Client: How does a binder grip a site where exposed strands mix greasy side chains with both acidic and basic ones? My target is Rof, a transcriptional antiterminator from Pseudomonadota, and my binder is a nanobody.

The target sequence: MSETPYAPIPCAQHERLEFAALTGQWLEVKIDGQKQRLRPLDVYTREGAEWLRAETDGGEALTLRLDRLVLAEDA

The starting nanobody: EVQLVESGGGLVQPGGSLTLSCAASGSTSSINGMAWYRQAPGKKRELVAGIFEGGKLSYMDSVKGRFTISRDNAKNSVYLQMNSLRAEDTAVYYCAAEPLGGYYAIFYWGQGTLVTVSS

Predicted complex (target, then binder):
Amino acid sequence: MSETPYAPIPCAQHERLEFAALTGQWLEVKIDGQKQRLRPLDVYTREGAEWLRAETDGGEALTLRLDRLVLAEDA
Amino acid sequence: EVQLVESGGGLVQPGGSLTLSCAASGSTSSINGMAWYRQAPGKKRELVAGIFEGGKLSYMDSVKGRFTISRDNAKNSVYLQMNSLRAEDTAVYYCAAEPLGGYYAIFYWGQGTLVTVSS
Repeated sequence: MSETPYAPIPCAQHERLEFAALTGQWLEVKIDGQKQRLRPLDVYTREGAEWLRAETDGGEALTLRLDRLVLAEDA
Repeated sequence: EVQLVESGGGLVQPGGSLTLSCAASGSTSSINGMAWYRQAPGKKRELVAGIFEGGKLSYMDSVKGRFTISRDNAKNSVYLQMNSLRAEDTAVYYCAAEPLGGYYAIFYWGQGTLVTVSS
């Protein structure tokens, strides 16, 4: 029961996250089934996976692997 | 556990300069990146500048050319040189550290240091 392998996300979603980071836009997302508003700061690659740095509506900052995120528009 | 200690805030006139410092201690090998955020009264906290894995730099548009972030990896410290300060830069500045690990991680925060730009 080790780490779950990274599953790359569609290019269109990757581009949406990058654009939101460039423009400072807030996105509604689901993480582990929970709705959350995030403002992307950066999208980056680490250890064969893609990651998001983002700010939460509550003033916290976080990083998460992109395959753990679902954009609410596509749900 | 990581602790962040900010210093260098104060009162400065428009056009002046300040250098903010932030030292990380504790489990510092688990830090991936470091950044400065700020929060003005009645506004949301916003990223000012960050240094992330691989030395990647990020600046908000309004501070580009005026602020410079730098990092001393041996000391696990980050600095923010603020030049040409304006009244709109008045805020509490927070140091933040991005942790390594897991698929989801919340940043560590310092207590903040106040910067006031007023004539």

Consultant: It has to cover nonpolar surface without stranding charges away from water or a partner. Every structure and verdict here comes from computation, with no measured affinity behind it. Numbering runs sequentially along each chain, not by an antibody scheme.

Client: What does p.Tyr104Thr do in the nanobody's CDR3?

Consultant: It ranks worse than the start, which remains the current lead. An aromatic ring gives way to a small polar group, but neither design has a reliable placement on Rof, so contacts offer no explanation.

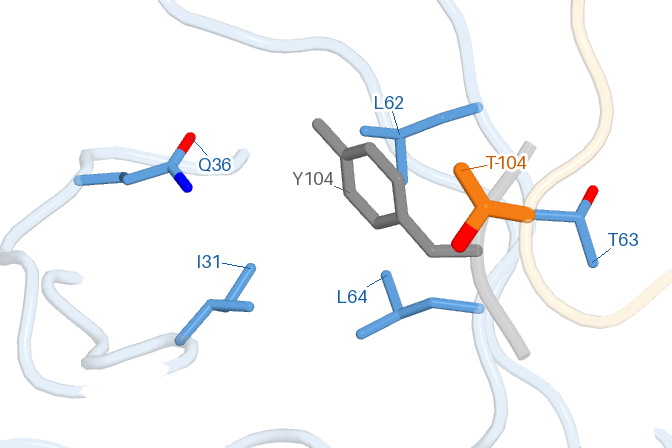
The p.Tyr104Thr site, with the old side chain gray, the new one orange, and target Ile31, Gln36, Leu62, Thr63 and Leu64 blue. In every panel, a dashed line is a polar contact in that particular model; some don't hold up in repeat predictions, and the text doesn't count them.

Client: And p.Asn32Trp, in CDR1?

Consultant: That is predicted to impair binding and is dropped. With a bulky ring replacing the small amide, the docking stays uncertain.

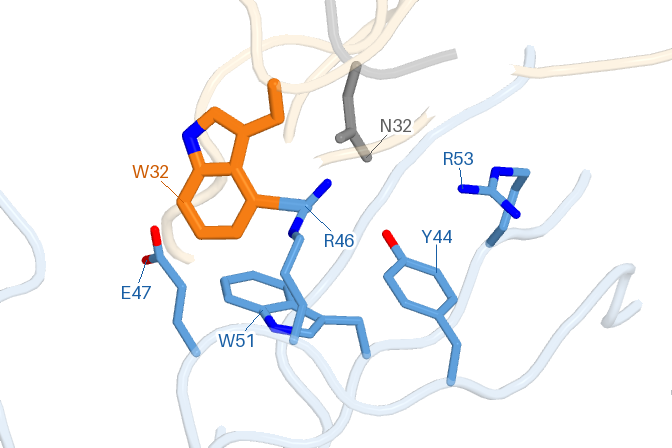
The p.Asn32Trp substitution with target Tyr44, Arg46, Glu47, Trp51 and Arg53.

Client: What about an acid there, p.Asn32Glu?

Consultant: This mutant also ranks worse than the start. Rof has arginines to offer, but the added negative charge yields no dependable pose.

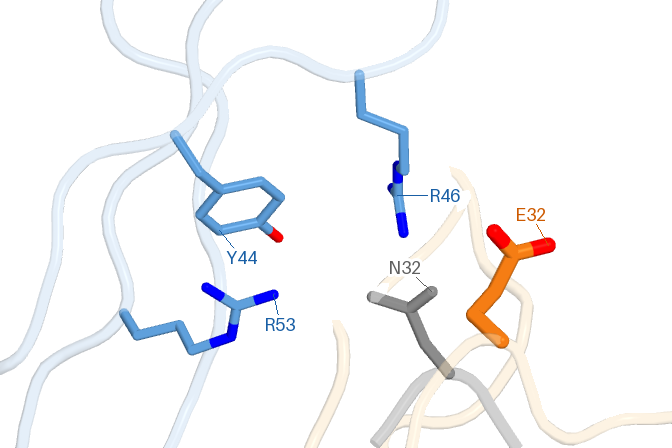
The p.Asn32Glu substitution with target Tyr44, Arg46 and Arg53.

Client: How does p.Gly102His in CDR3 fare?

Consultant: It is predicted to improve binding greatly and becomes the current lead. The nanobody now takes a well-defined position, with its His102 resting against target Glu3 and hydrogen-bonding to it. Histidine can donate a bond to a carboxylate, and replacing glycine may also steady the loop.

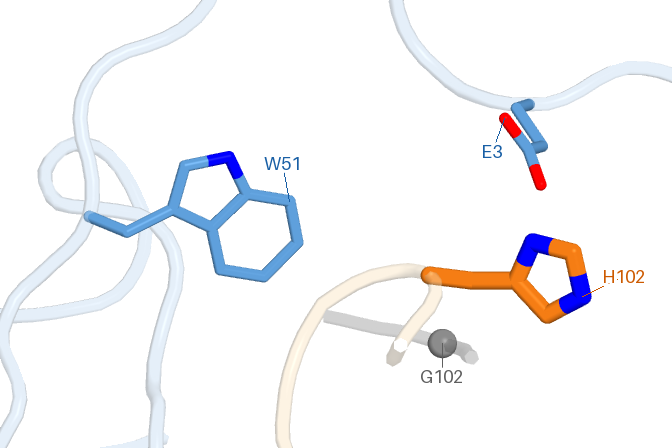
The p.Gly102His substitution with target Glu3 and Trp51.

Client: With His102 in place, what does p.Tyr104Thr do?

Consultant: It ranks far worse, so the tyrosine stays. Its ring lies across target Ile31, Leu62 and Leu64, whereas threonine reaches only Leu64. Covering that hydrophobic patch appears to matter in this background.

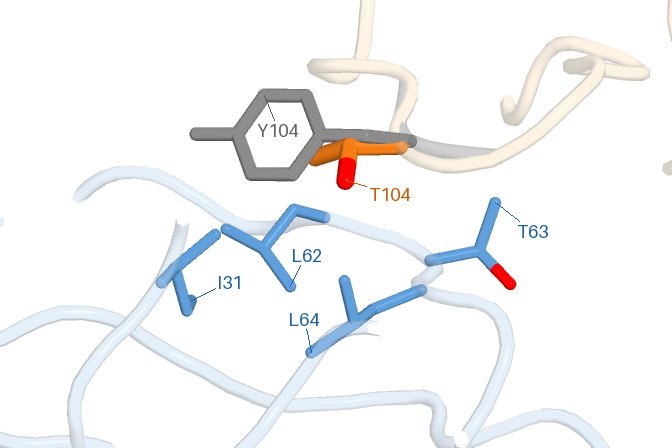
The p.Tyr104Thr substitution with target Ile31, Leu62, Thr63 and Leu64.

Client: And p.Glu53Leu, in CDR2?

Consultant: Expect a much weaker binder. The nanobody's Glu53 leans on target Tyr44 and forms a salt bridge with target Arg53. Leucine cannot pair with that charge, which may be why this mutant has no settled placement.

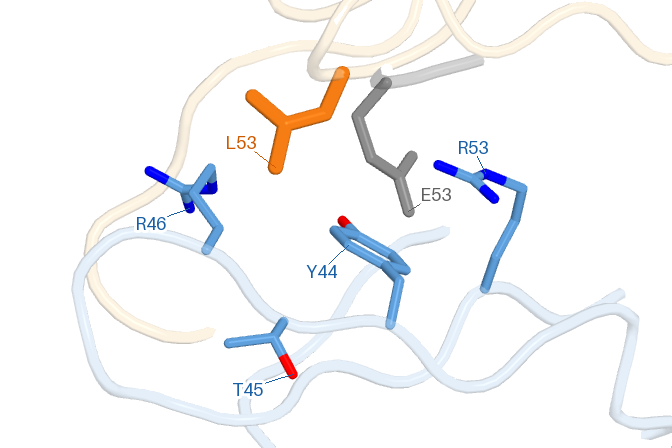
The p.Glu53Leu substitution with target Tyr44, Thr45, Arg46 and Arg53.

Client: What comes of p.Ser58Lys, also in CDR2?

Consultant: It is predicted to be advantageous, and joins His102 in the current lead. Serine makes no lasting contact, while lysine lies against target Leu41 and hydrogen-bonds to its backbone. Reach probably helps: lysine offers a long hydrocarbon stem tipped with a donor.

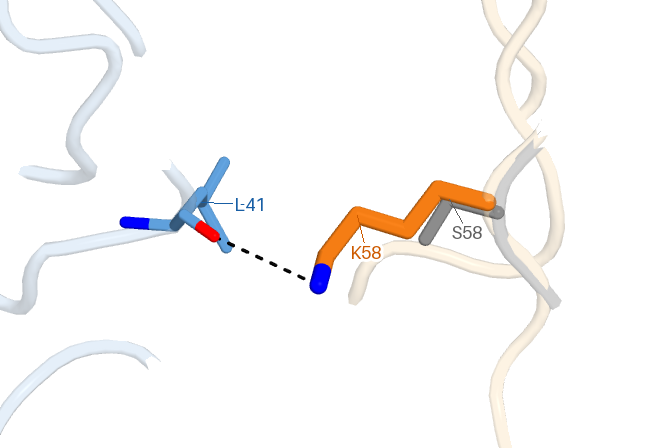
The p.Ser58Lys substitution with target Leu41.

Client: What about p.Phe52Tyr in the same loop?

Consultant: That ranks far worse. Either ring sits against target Arg53, but the interface shifts. Binder Lys44 and Arg45 pick up target Arg39, and binder Lys58 pairs with target Asp42. Meanwhile, binder Tyr37 loses its hydrogen bond and packing with target Glu55, and binder Glu53 leaves target Tyr44. The added hydroxyl seems to force a poor trade.

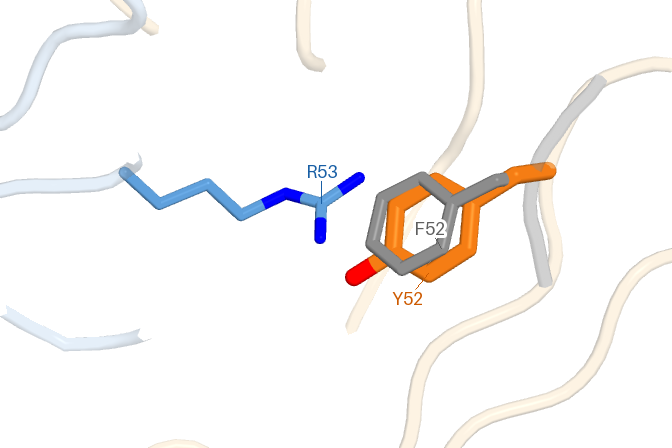
The p.Phe52Tyr substitution with target Arg53, the old binder laid onto the new pose.

Client: Back in CDR1, how does p.Asn32Arg compare?

Consultant: It is predicted to be highly damaging. Asparagine only grazes target Tyr44, Arg46 and Arg53. Arginine brings a positive charge near target Arg46, binder Glu53 loses target Tyr44 and Arg53, and binder Glu98 comes off target Thr63. Repulsion may contribute, but tryptophan and glutamate also rank worse here, so size could be the shared problem.

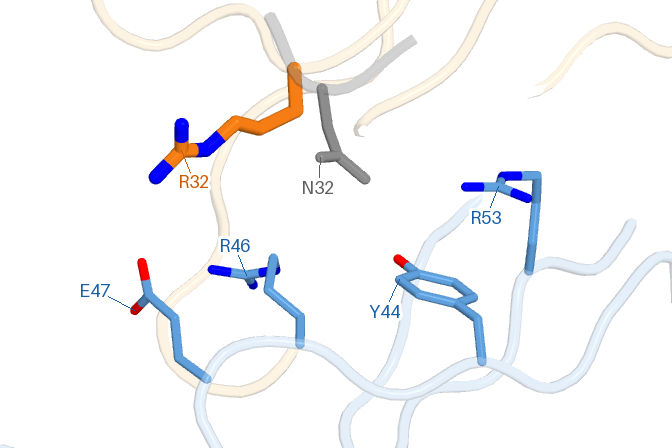
The p.Asn32Arg substitution with target Tyr44, Arg46, Glu47 and Arg53.

Client: And p.Ala105Thr, in CDR3?

Consultant: This one ranks far below the current lead. The backbone hydrogen bond to target Thr63 survives, but binder Glu53 swaps target Tyr44 and Arg53 for Arg46. Binder Glu98 gains a hydrogen bond to target Thr63, while binder Tyr37 loses its bond to target Glu55. A branched side chain may crowd the paired backbones.

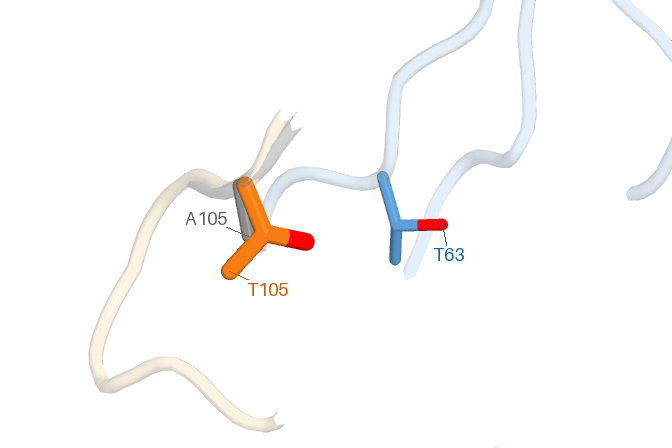
The p.Ala105Thr substitution with target Thr63.

Client: What happens with p.Glu98Val, near the start of CDR3?

Consultant: It is predicted to impair binding severely. The glutamate touches target Arg53 and Thr63 and makes a salt bridge with that arginine. Valine leaves the docking uncertain, plausibly because the charge pair is an anchor.

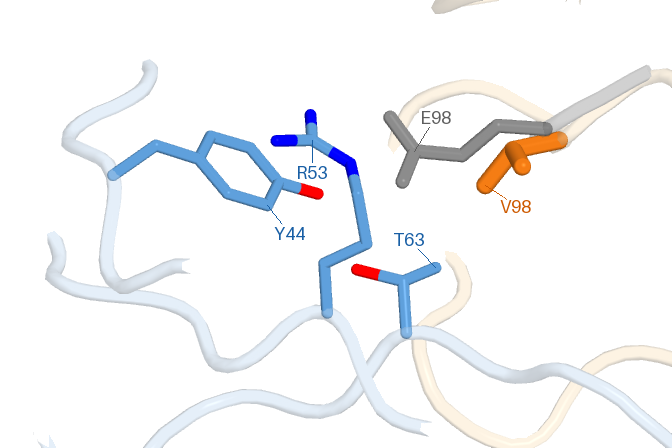
The p.Glu98Val mutant laid onto the earlier design's pose, with target Tyr44, Arg53 and Thr63.

Client: And p.Phe107Thr, toward that loop's other end?

Consultant: That mutant is expected to be a far weaker binder. Phenylalanine nestles against target Arg53, Ala61 and Leu62, and its backbone hydrogen-bonds to that of Ala61. With threonine, no trustworthy pose emerges. The ring probably holds this stretch in register.

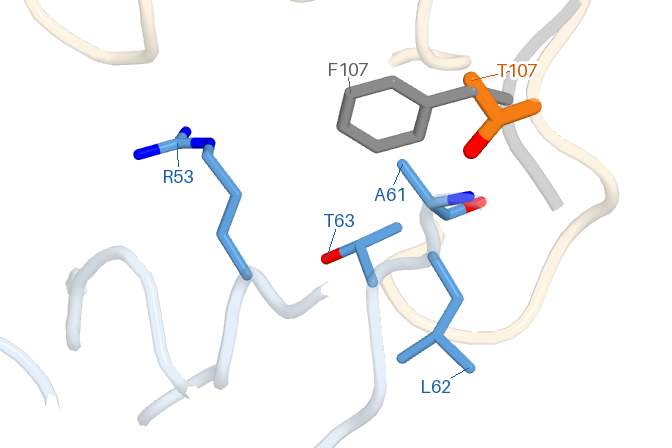
The p.Phe107Thr mutant laid onto the earlier design's pose, with target Arg53, Ala61, Leu62 and Thr63.

Client: How about p.Ala105Ser?

Consultant: It is predicted to be tolerated, ranking about level, so the current lead keeps alanine. The backbone bond to target Thr63 holds, though binder Tyr103 slips off target Thr4 and binder Ile106 off target Leu62. Serine is apparently small enough to fit.

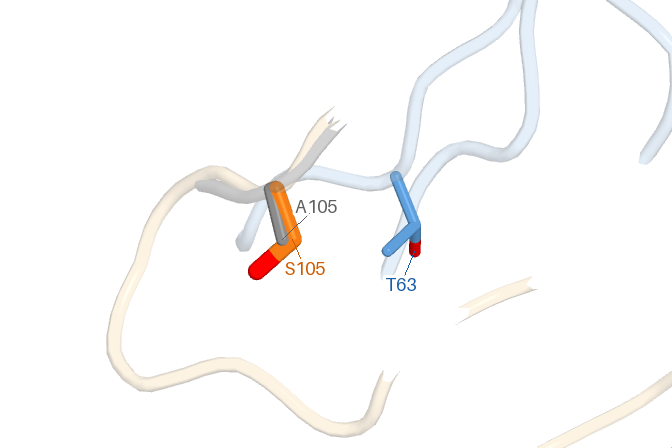
The p.Ala105Ser substitution with target Thr63.

Client: What does p.Gly101Ala do in CDR3?

Consultant: It ranks better and is carried forward with His102 and Lys58. The backbone still hydrogen-bonds to target Arg46, and alanine adds contact with target Trp51. Binder Glu53 loses target Tyr44 and its salt bridge to target Arg53, so the new packing, perhaps with a stiffer loop, seems to outweigh those losses.

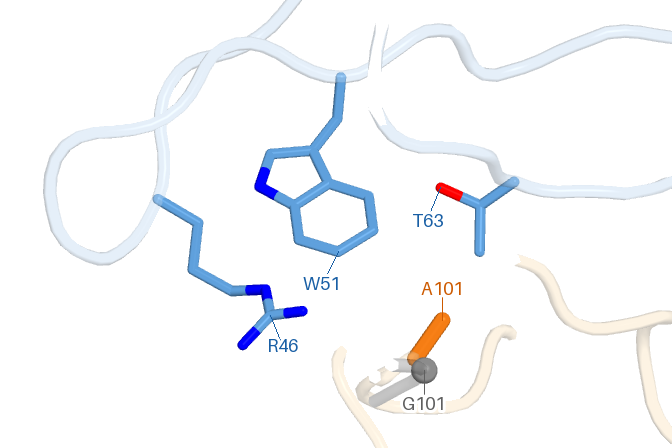
The p.Gly101Ala substitution with target Arg46, Trp51 and Thr63.

Client: And p.Ala105Phe?

Consultant: The prediction is a much weaker binder. Alanine supports the backbone pairing with target Thr63, whereas the phenylalanine mutant cannot be placed reliably. Together with threonine and serine, this suggests room for only a small side chain.

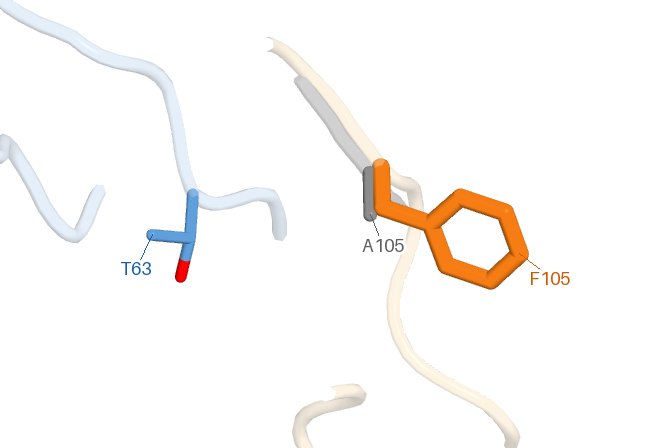
The p.Ala105Phe substitution with target Thr63.

Client: What about p.Phe52Glu in CDR2?

Consultant: It is predicted to be very damaging. Glutamate keeps the contact with target Arg53 and adds a salt bridge, while binder Glu98 gains hydrogen bonds to target Tyr44 and Thr63. However, the new acid sits near target Asp42, a like charge, and binder Tyr37 loses target Glu55. Tyrosine at position 52 causes that same loss, so added polarity here may unseat the framework.

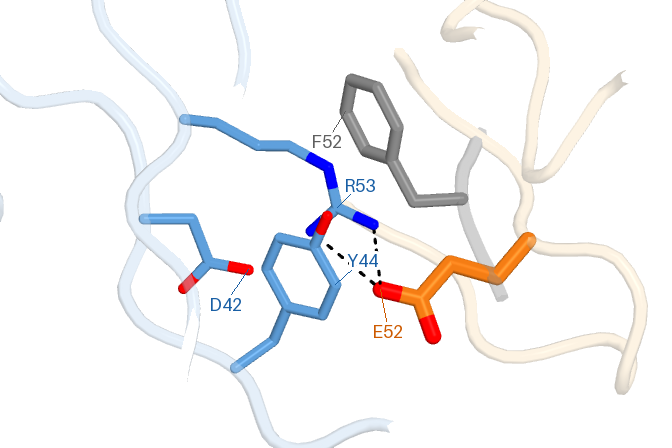
The p.Phe52Glu substitution with target Asp42, Tyr44 and Arg53.

Client: How does p.Tyr104Thr fare on the current lead?

Consultant: It ranks about the same and is not adopted. As before, threonine keeps target Leu64 and gives up Ile31 and Leu62, so these contacts do not explain the milder result. Lys58 and Ala101 may make the binder less dependent on that patch.

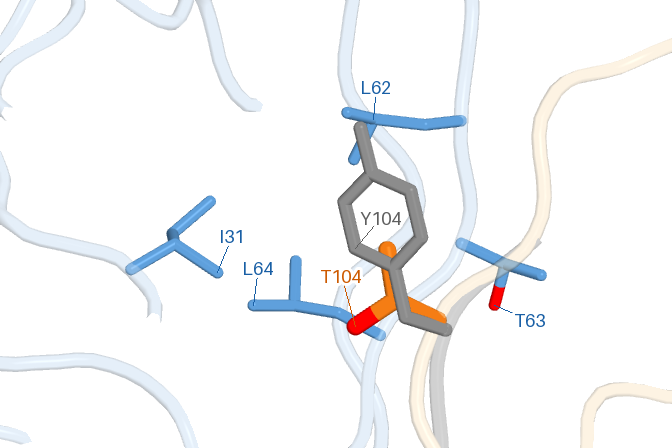
The p.Tyr104Thr substitution with target Ile31, Leu62, Thr63 and Leu64.

Client: Which design is best overall?

Consultant: The one carrying p.Ser58Lys, p.Gly101Ala and p.Gly102His. It ranks far better than the start, and its interface is predicted with confidence.

Its sequence: EVQLVESGGGLVQPGGSLTLSCAASGSTSSINGMAWYRQAPGKKRELVAGIFEGGKLKYMDSVKGRFTISRDNAKNSVYLQMNSLRAEDTAVYYCAAEPLAHYYAIFYWGQGTLVTVSS

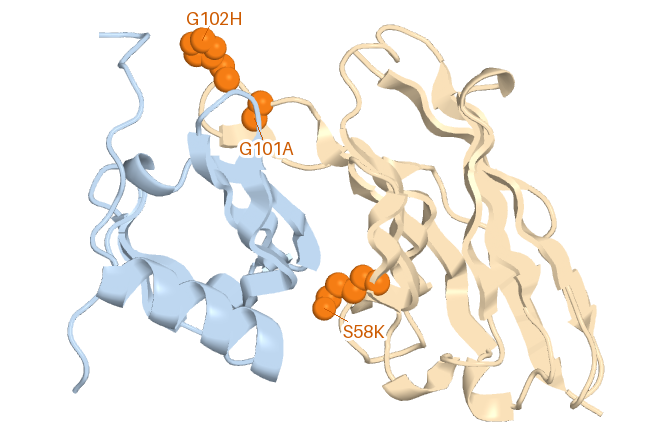
The whole final complex, with the target pale blue, the binder pale orange and the side chains that differ from the start as orange spheres.

Client: So what does Rof want from a binder?

Consultant: The predictions favor a CDR3 that runs along a target strand, with the backbones of binder Tyr103, Ala105 and Phe107 bonding to those of target Arg65, Thr63 and Ala61, respectively. They favor an acid at binder position 98 for target Arg53, alanine at 101 against target Trp51, histidine at 102 for target Glu3, a small side chain at 105 and an aromatic ring at 107. Binder Tyr104 covers the hydrophobic patch, though its value depends on the background.

Outside CDR3, they favor phenylalanine at 52 against target Arg53 and a long lysine at 58 reaching target Leu41. The modelled rim pairs binder Tyr37, Lys44, Lys56 and Trp109 with target Glu55, Asp57, Asp42 and Glu60, respectively, though no mutant tests those positions directly.

The predictions argue against enlarging binder Asn32, adding polarity at 52, branching or bulk at 105, and removing the acid at 98 or the ring at 107. Leucine at 53 is also disfavored where it is tried, although binder Glu53 has no steady contact in the final design. An extra salt bridge is not enough to recommend a substitution if contacts elsewhere give way.